# Designing a minibinder against ribosomal protein L7ae

A tryptophan, set in a loop near the end of the chain among charged neighbors, is the most distinctive residue of this site on 50S ribosomal protein L7ae from Synergistales. The binder is a 91-residue miniprotein. All structures and binding outcomes here are computational estimates, and none has been measured.

Target sequence: MPLNELASNRRVVGVRQVSRKMRSGQLQKLFLARDAEEERVKELLEEAERQNLELEWCETMEMLGRACAISRKAAAAGLLREKWKNIE

Starting binder: MPKRYKLSVGKYSFILFIKDGKYYVMYDEDGDPIVAIFKNARSFMSFFISFLRNNKLISESVFDETMSVFKELLSEEDFEEFKSRFLKALQ

Computed backbone of the complex, before any changes:
């Protein structure tokens, strides 16, 4: 169930929010929709490669939005890293 | 408890260590105590260097302390790779 992880409340949705979390090191996994315009996701893809971040593709923005339990399409989503006080 | 290493760069105070073969980076991001965990040295290096680059923290002023910490943290082979990549990012 590859998109199952996005049913969690530890996800962010949308290119802007995903970008912000990724650049601050808070993102452990990136999800991108294959039918998103390249310009919208280009920088996210490049940064994910620089970080060697786990990436999963979803076929359509509609599917990705649905996986995130929102009423709109989504070009990108991500899973947040854990907070360290929960590691012990 | 594994030996933990502290490294301060800009506003960040990192705690770094290896436990059960995994690499840990702990830091505070605007009040959020974040932990990033990596299965191998290459992913750990890629994350750390990219993080510093994204925050405009790759500079000669932090080089010596960063190398000192990573030399103790990493194997000789991994440290040399890290040093090489950090020097490239300085350019």
């Amino acid at each position: 169930m590859p998109l199952n992880e996005l049913a969690s409340n530890r996800r962010v949705v949308g290119v802007r929010q995903v970008s912000r979390k990724m650049r601050s090191g808070q993102l452990q996994k990136l999800f991108l929709a294959r039918d998103a315009e390249e310009e919208r996701v280009k920088e996210l893809l490049e940064e994910a490669e620089r970080q060697n971040l786990e990436l999963e593709w979803c076929e359509t923005m509609e599917m990705l939005g649905r996986a995130c339990a929102i009423s709109r399409k989504a070009a990108a989503a991500g899973l947040l890293r854990e907070k360290w006080k929960n590691i012990e | 408890m594994p030996k933990r290493y502290k490294l301060s760069v800009g506003k960040y105070s990192f705690i770094l260590f290896i436990k059960d073969g995994k690499y840990y980076v702990m830091y505070d991001e605007d009040g959020d105590p974040i932990v990033a965990i990596f299965k191998n040295a290459r992913s750990f290096m890629s994350f750390f260097i990219s993080f510093l680059r994204n925050n405009k923290l790759i500079s000669e002023s932090v080089f010596d302390e960063t190398m000192s910490v990573f030399k103790e943290l990493l194997s000789e082979e991994d440290f040399e790779e890290f040093k090489s990549r950090f020097l490239k990012a300085l350019q």

The binder's third and fourth strands meet the target's loops around Gly25 and Trp84, while its first helix reaches target Arg23, Glu47 and Asn52. Each candidate makes its substitutions in the best design so far, initially the starting binder.

## p.Tyr27Gln, p.Ala36Gly and p.Phe38Lys

Problem: Do these substitutions compromise predicted binding?

Solution: Yes, they compromise it. Binder Tyr27 originally hydrogen-bonds to the backbone of target Ser24 and Gly25, while Ala36 and Phe38 rest against target Arg81. The candidate has no reliable pose, so lost packing is only a possible explanation.

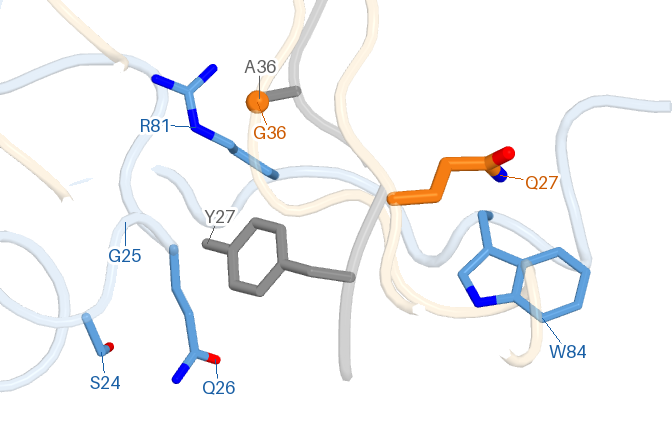
p.Tyr27Gln and p.Ala36Gly overlaid on the earlier pose near target Ser24, Gly25 and Arg81, with old side chains gray, new ones orange and target residues blue. Dashes in these pictures mark polar contacts in a single prediction; the text counts only contacts that most of the models share.

## p.Val35Trp, p.Ala36Trp and p.Ser46Leu

Problem: Is this candidate predicted to bind more tightly than the best design so far?

Solution: No, less tightly. Binder Val35 normally pairs its backbone with target Glu82, beside Ala36, and Ser46 touches target Gln51. Two adjacent tryptophans may crowd the strand, though the pose is too uncertain to tell.

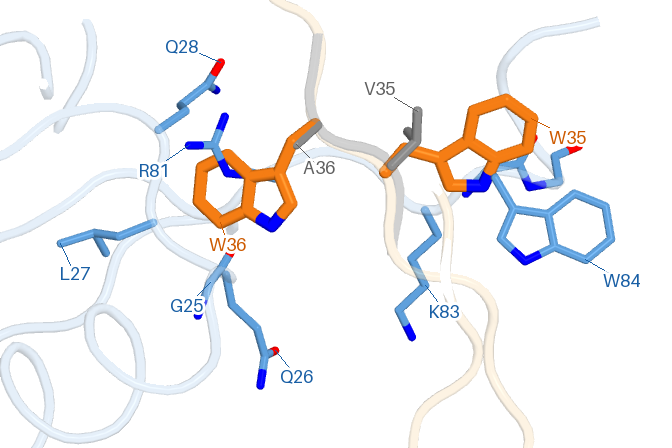
p.Val35Trp and p.Ala36Trp overlaid on the earlier pose near target Arg81 and Trp84.

## p.Ile37Thr and p.Glu65Asp

Problem: Would these substitutions make the modelled complex more or less stable?

Solution: About equally stable, and they are not kept. Binder Ile37 only grazes target Arg81 and Ile87, and threonine still grazes Arg81. Position 65, in the second helix, makes no steady contact with either side chain.

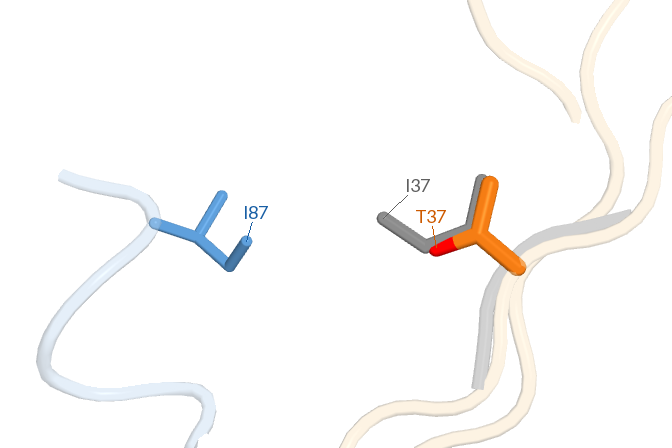
p.Ile37Thr beside target Ile87.

## p.Pro33His, p.Ala36Arg and p.Asn54Tyr

Problem: Do these substitutions improve predicted binding?

Solution: No, it worsens. Binder Pro33 originally nestles against target Lys83 and Trp84, and Asn54 hydrogen-bonds to target Glu47. The new Arg36 might repel target Arg81, but no dependable pose emerges to check this.

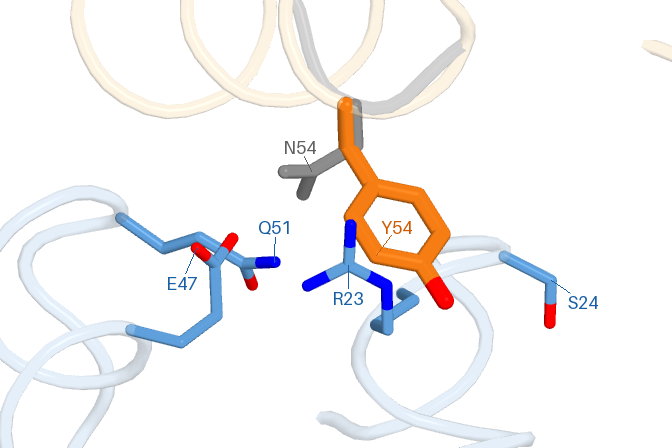
p.Asn54Tyr overlaid on the earlier pose near target Arg23 and Glu47.

## p.Asp32Glu and p.Pro33Leu

Problem: Does this pair weaken predicted binding?

Solution: Yes, it does. Binder Asp32 starts with a salt bridge to target Lys83. Glutamate keeps the charge but lengthens the reach, while leucine removes proline's backbone constraint. With the placement uncertain, either could be responsible.

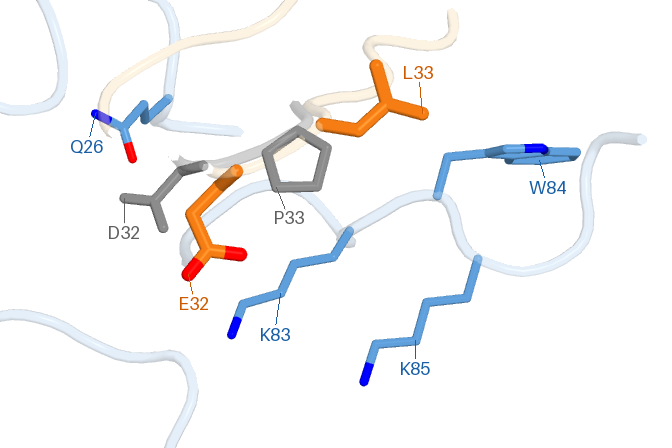
p.Asp32Glu and p.Pro33Leu near target Lys83 and Trp84.

## p.Ile37Glu and p.Ser43Gln

Problem: Is this candidate expected to hold the target more tightly?

Solution: No, less tightly. Binder Ser43, in the first helix, normally hydrogen-bonds to target Asn52, and glutamine may be too long for that. Position 37 also gains a charge. No trustworthy pose distinguishes these effects.

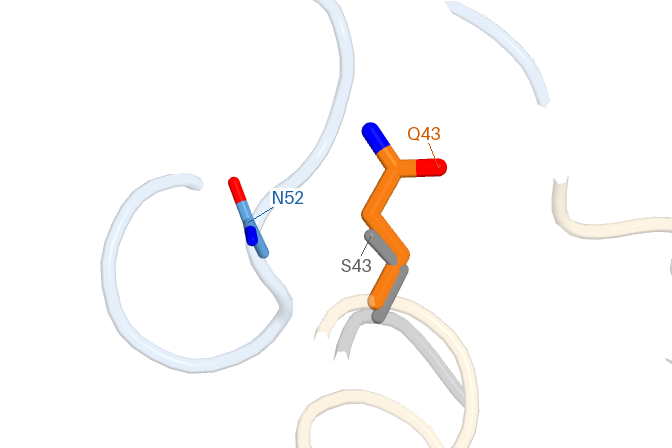
p.Ser43Gln beside target Asn52.

## p.Asp32Leu, p.Phe47Leu and p.Asn55Leu

Problem: With these leucines, would the predicted complex be more or less stable?

Solution: Less stable, with no clear pose. Leucine cannot reproduce binder Asp32's salt bridge to target Lys83, and it lacks the flat ring that Phe47 brings against target Gly25. Binder Asn55 only brushes target Arg23 to begin with.

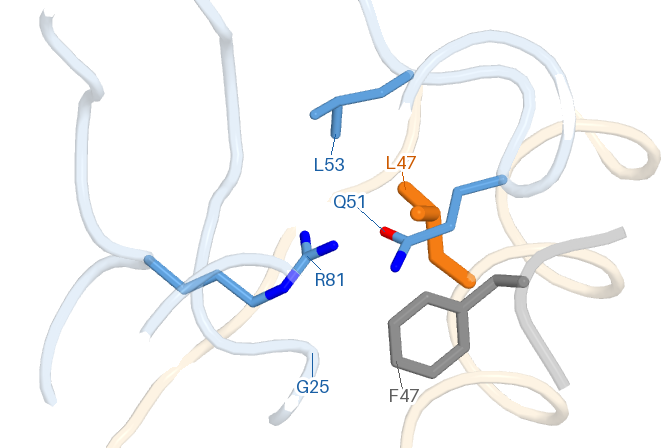
p.Phe47Leu near target Gly25 and Arg81.

## p.Asp32Trp and p.Ile34Leu

Problem: Does this pair help the binder's predicted affinity?

Solution: No, it falls. The binder again gives up the charge that pairs with target Lys83, and it reshapes Ile34, which lies against target Gln26 and Arg81. The new contacts cannot be established.

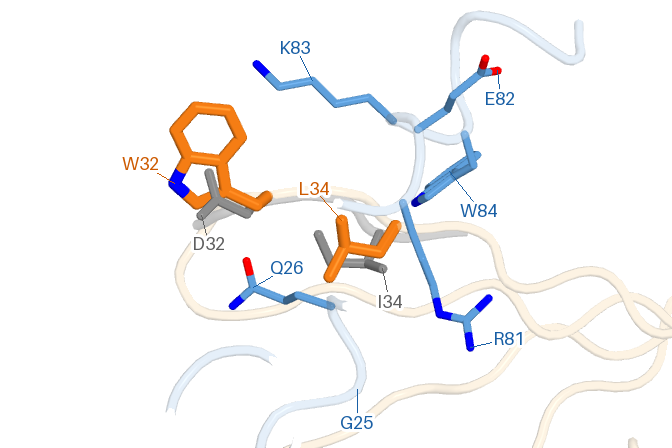
p.Asp32Trp and p.Ile34Leu near target Gln26, Arg81 and Lys83.

## p.Glu29Arg and p.Phe51Pro

Problem: Do these substitutions compromise modelled binding?

Solution: Yes, they do. Binder Glu29 originally touches target Ser24, and Phe51 covers target Ser24 and Gly25. Proline removes that ring and may distort the helix, while arginine reverses a charge. The pose is unresolved, so neither explanation is confirmed.

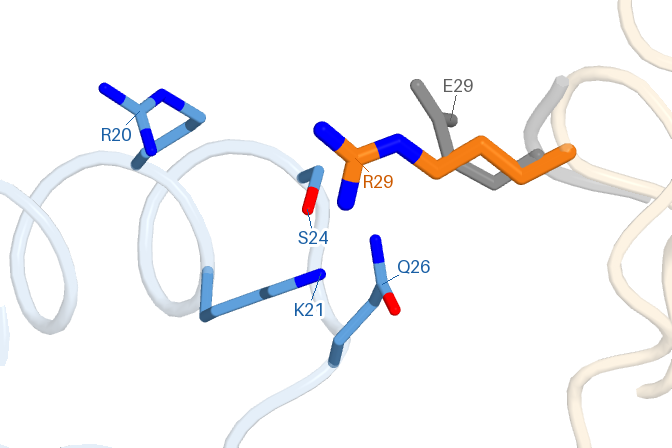
p.Glu29Arg overlaid on the earlier pose near target Ser24 and Gln26.

## p.Met26Leu and p.Asp28Glu

Problem: Is this candidate predicted to bind more tightly?

Solution: Yes, more tightly, and it becomes the best design so far. In the binder's third strand, Met26 touches target Trp84, whereas leucine reaches both Trp84 and Ile87. Position 28 makes no steady contact before or after. A better hydrophobic fit is plausible, although the substitutions are not tested separately.

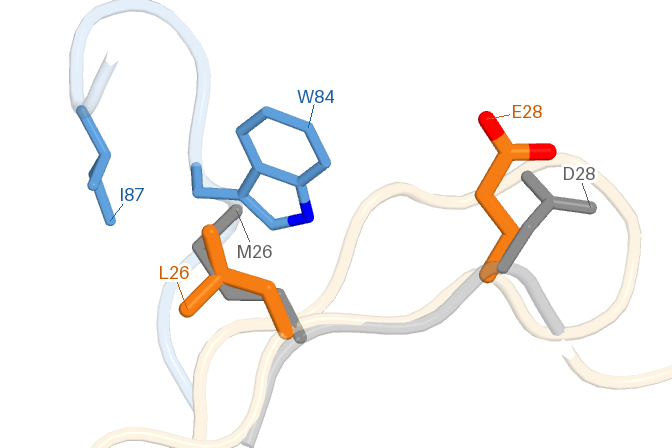
p.Met26Leu and p.Asp28Glu, shown with target Trp84 and Ile87.

## p.Glu29Val and p.Arg42Lys

Problem: Would this pair make the computed complex more or less stable?

Solution: More stable, so both substitutions are carried forward. Binder position 29 moves its packing from target Ser24 to Gln26, which the shorter side chain may suit. Position 42 has no steady contact either way, and binder Ser50 stops packing against target Arg50. These shifts do not clearly explain the gain.

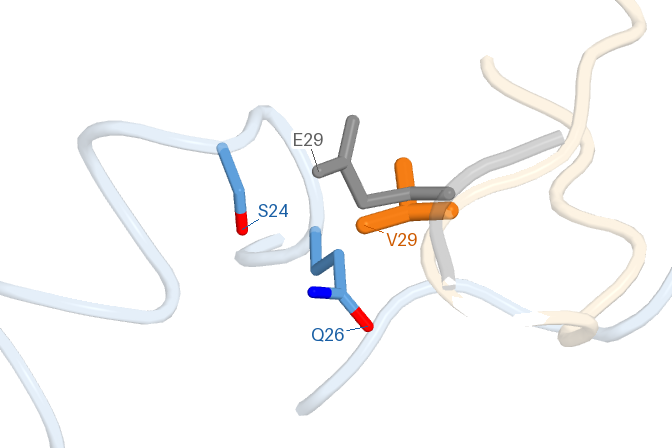
p.Glu29Val near target Ser24 and Gln26.

## p.Pro2Met and p.Val29Asp

Problem: Does this pair make predicted binding better?

Solution: No, it is far worse. Binder Asp29 replaces valine's packing against target Gln26 with a hydrogen bond, and position 2, in a loop, forms no lasting contact. The contacts do not explain so large a drop.

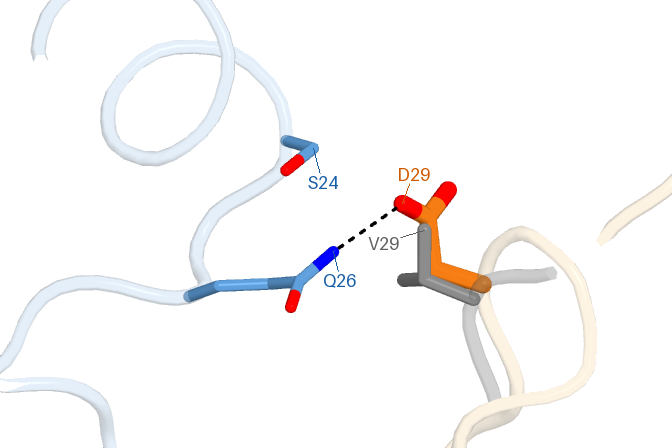
p.Val29Asp near target Ser24 and Gln26.

## p.Pro33Tyr and p.Val35Thr

Problem: Do these substitutions harm predicted binding?

Solution: Yes, they harm it. Both binder positions keep their backbone hydrogen bonds and still touch target Trp84. However, Tyr33 loses proline's packing against target Lys83 and Lys85, and Thr35 loses valine's against target Glu82 and Ile87. The thinner packing may outweigh a new hydrogen bond from binder Asn54 to target Arg23.

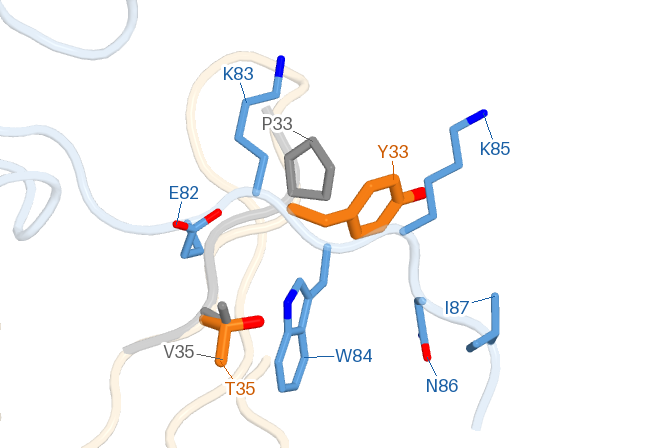
p.Pro33Tyr and p.Val35Thr along the target stretch from Glu82 to Ile87.

## p.Leu26Thr and p.Arg53Phe

Problem: Does this candidate bind more tightly in the prediction?

Solution: No, less tightly. Binder Thr26 still meets target Trp84, but offers less hydrophobic surface, which may matter. Phe53 loses arginine's faint contact with target Arg50. Elsewhere, binder Pro33 comes away from target Lys83, while binder Arg4 gains a salt bridge to target Glu88.

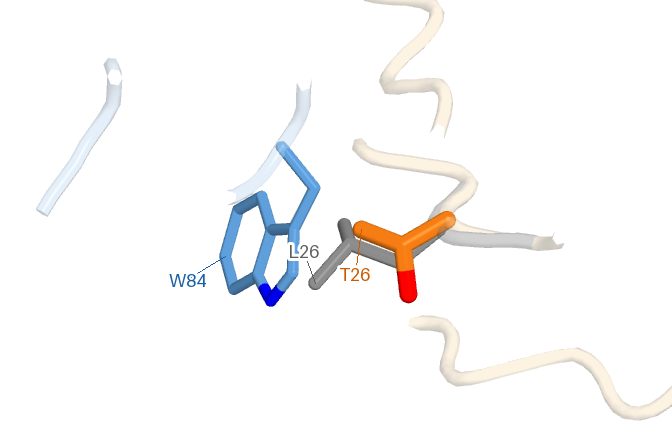
p.Leu26Thr beside target Trp84.

## p.Val29His and p.Ser46Thr

Problem: Would these substitutions leave the modelled complex more or less stable?

Solution: Less stable. Binder His29 touches target Ser24 instead of Gln26, and Thr46 stays against target Gln51. Binder Ser43 loses its hydrogen bond to target Asn52, Ser50 trades its bond to target Glu47 for one to the Arg50 backbone, and Val35 leaves target Ile87. Threonine's extra methyl group may be nudging the helix.

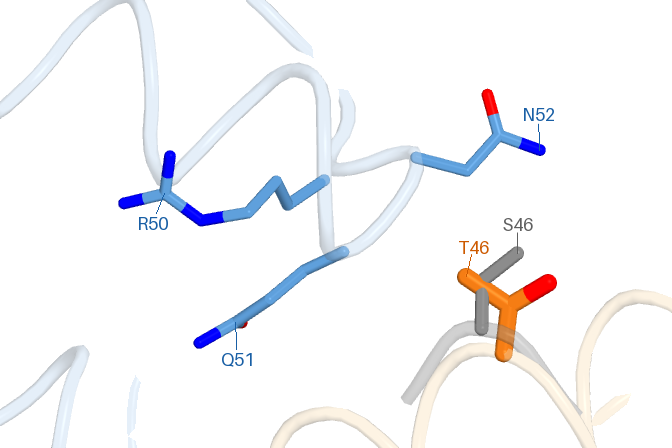
p.Ser46Thr near target Arg50, Gln51 and Asn52.

## p.Pro33Arg and p.Ala36Val

Problem: Does this pair raise predicted affinity?

Solution: No, it drops sharply. Binder Arg33 keeps its contacts with target Trp84 but loses those with Lys83 and Lys85, whose charges may repel it. Val36, like alanine, touches target Arg81. New polar contacts, from binder Asp30 to target Arg20 and Gln26 and from binder Asn55 to target Arg23, do not compensate.

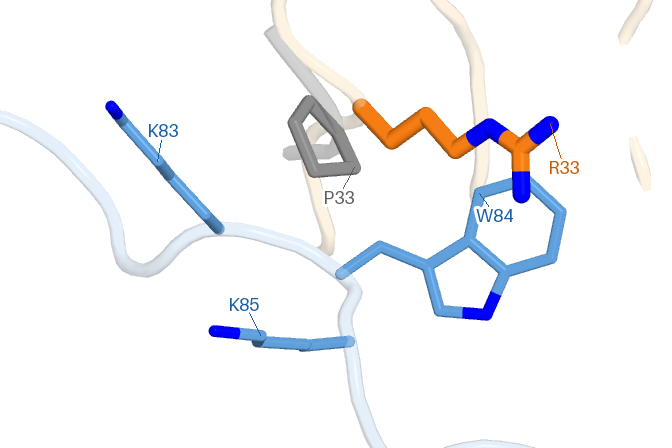
p.Pro33Arg near target Lys83, Trp84 and Lys85.

## p.Val35Pro, p.Ala36Ser and p.Phe51Asp

Problem: Do these substitutions compromise computed binding?

Solution: Yes, severely, and no credible pose remains. Proline lacks the backbone NH that binder Val35 may use to pair with target Glu82. Ser36 adds polarity beside target Arg81, and Asp51 puts a charge where a ring covered target Ser24 and Gly25. Any of these could contribute.

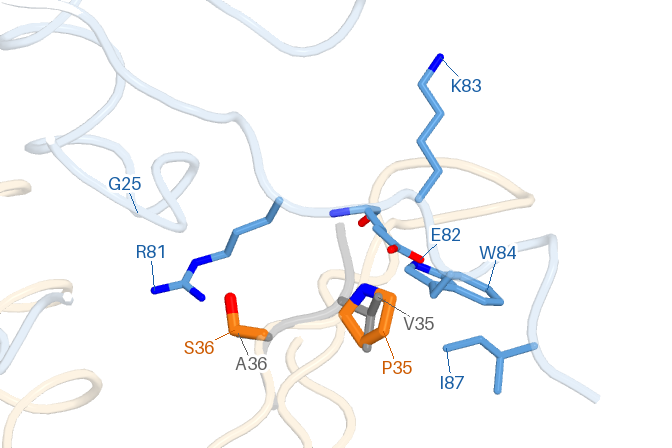
p.Val35Pro and p.Ala36Ser overlaid on the earlier pose near target Arg81, Glu82 and Trp84.

## p.Tyr27Trp, p.Val29Asp and p.Asn55Gln

Problem: Is this candidate predicted to bind more tightly than the best design so far?

Solution: Yes, more tightly, and all three substitutions are kept. Binder Trp27 gives up tyrosine's hydrogen bonds to target Gly25 and Trp84 and packs against Gly25, where the absence of a side chain may leave room for a broad ring. Asp29 hydrogen-bonds to target Gln26. The longer Gln55 turns a glancing contact into a hydrogen bond with the backbone of target Arg23.

Binder Asn54 also gains a bond to target Arg23, while Pro33 and Val35 lose packing against target Lys83 and Ile87, respectively. Since p.Val29Asp fared badly alongside p.Pro2Met, its bond to target Gln26 does not guarantee a gain.

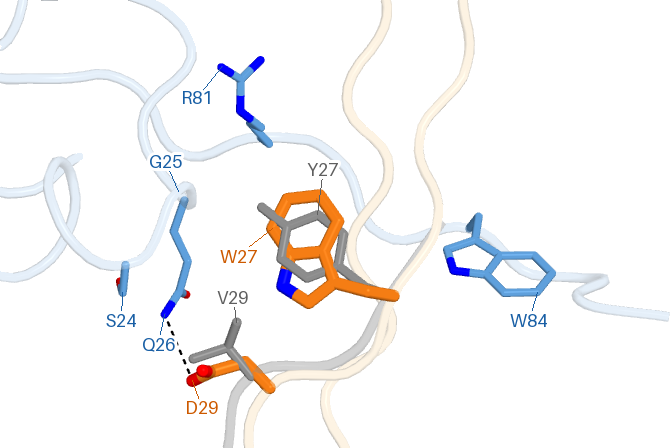
p.Tyr27Trp and p.Val29Asp near target Ser24, Gly25 and Gln26.

## p.Leu26Tyr and p.Ser46Thr

Problem: Would this pair make the predicted complex more or less stable?

Solution: Much less stable. Binder Tyr26 still touches target Trp84, and Thr46 still touches target Gln51. Yet binder Ile34 loses its backbone hydrogen bond to target Trp84, perhaps because tyrosine crowds the area. Binder Ser43 loses its bond to target Asn52, as it did in the other candidate carrying Thr46.

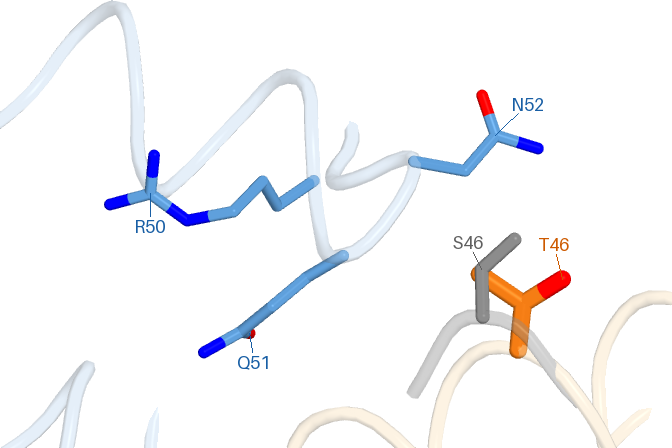
p.Ser46Thr alongside target Arg50, Gln51 and Asn52.

## The resulting design

The best design overall combines p.Met26Leu, p.Tyr27Trp, p.Asp28Glu, p.Glu29Asp, p.Arg42Lys and p.Asn55Gln. It is predicted to bind far better than the starting binder, and its interface is modelled with confidence.

Final binder: MPKRYKLSVGKYSFILFIKDGKYYVLWEDDGDPIVAIFKNAKSFMSFFISFLRNQKLISESVFDETMSVFKELLSEEDFEEFKSRFLKALQ

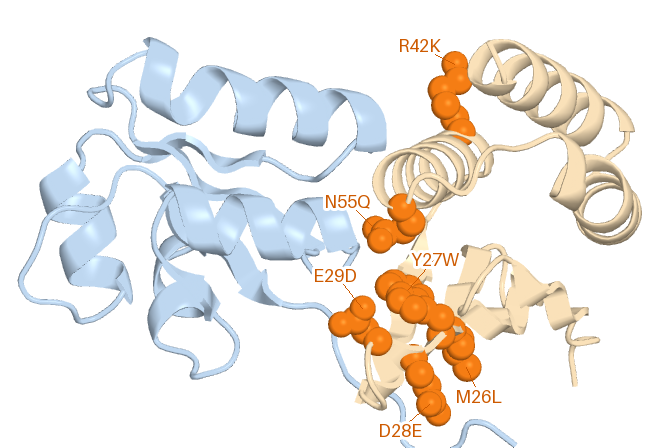
The whole final complex, with the target pale blue, the binder pale orange and side chains that differ from the start as orange spheres.

## What this target wants from a binder

The predictions favor a binder strand that pairs with the backbone of target Glu82 and Trp84. Along it, Asp32 supplies a negative charge for target Lys83, while Pro33, Ile34, Val35 and Ala36 supply compact nonpolar packing. On the neighboring strand, a medium-sized hydrophobic residue, Leu26, suits target Trp84.

Around target Gly25, the predictions favor aromatic rings at binder positions 27, 47 and 51. Polar side chains complete the interface: binder Ser43 bonds to target Asn52, Ser50 and Asn54 to target Glu47, and Asn54 and Gln55 to target Arg23. Binder Asp29 reaches target Gln26, though its value is uncertain.

They disfavor replacing binder Asp32, Pro33, Val35, Ala36 or Phe51, enlarging Ser46, or putting threonine or tyrosine at position 26. Because every candidate changes several residues, these preferences are inferences from combinations.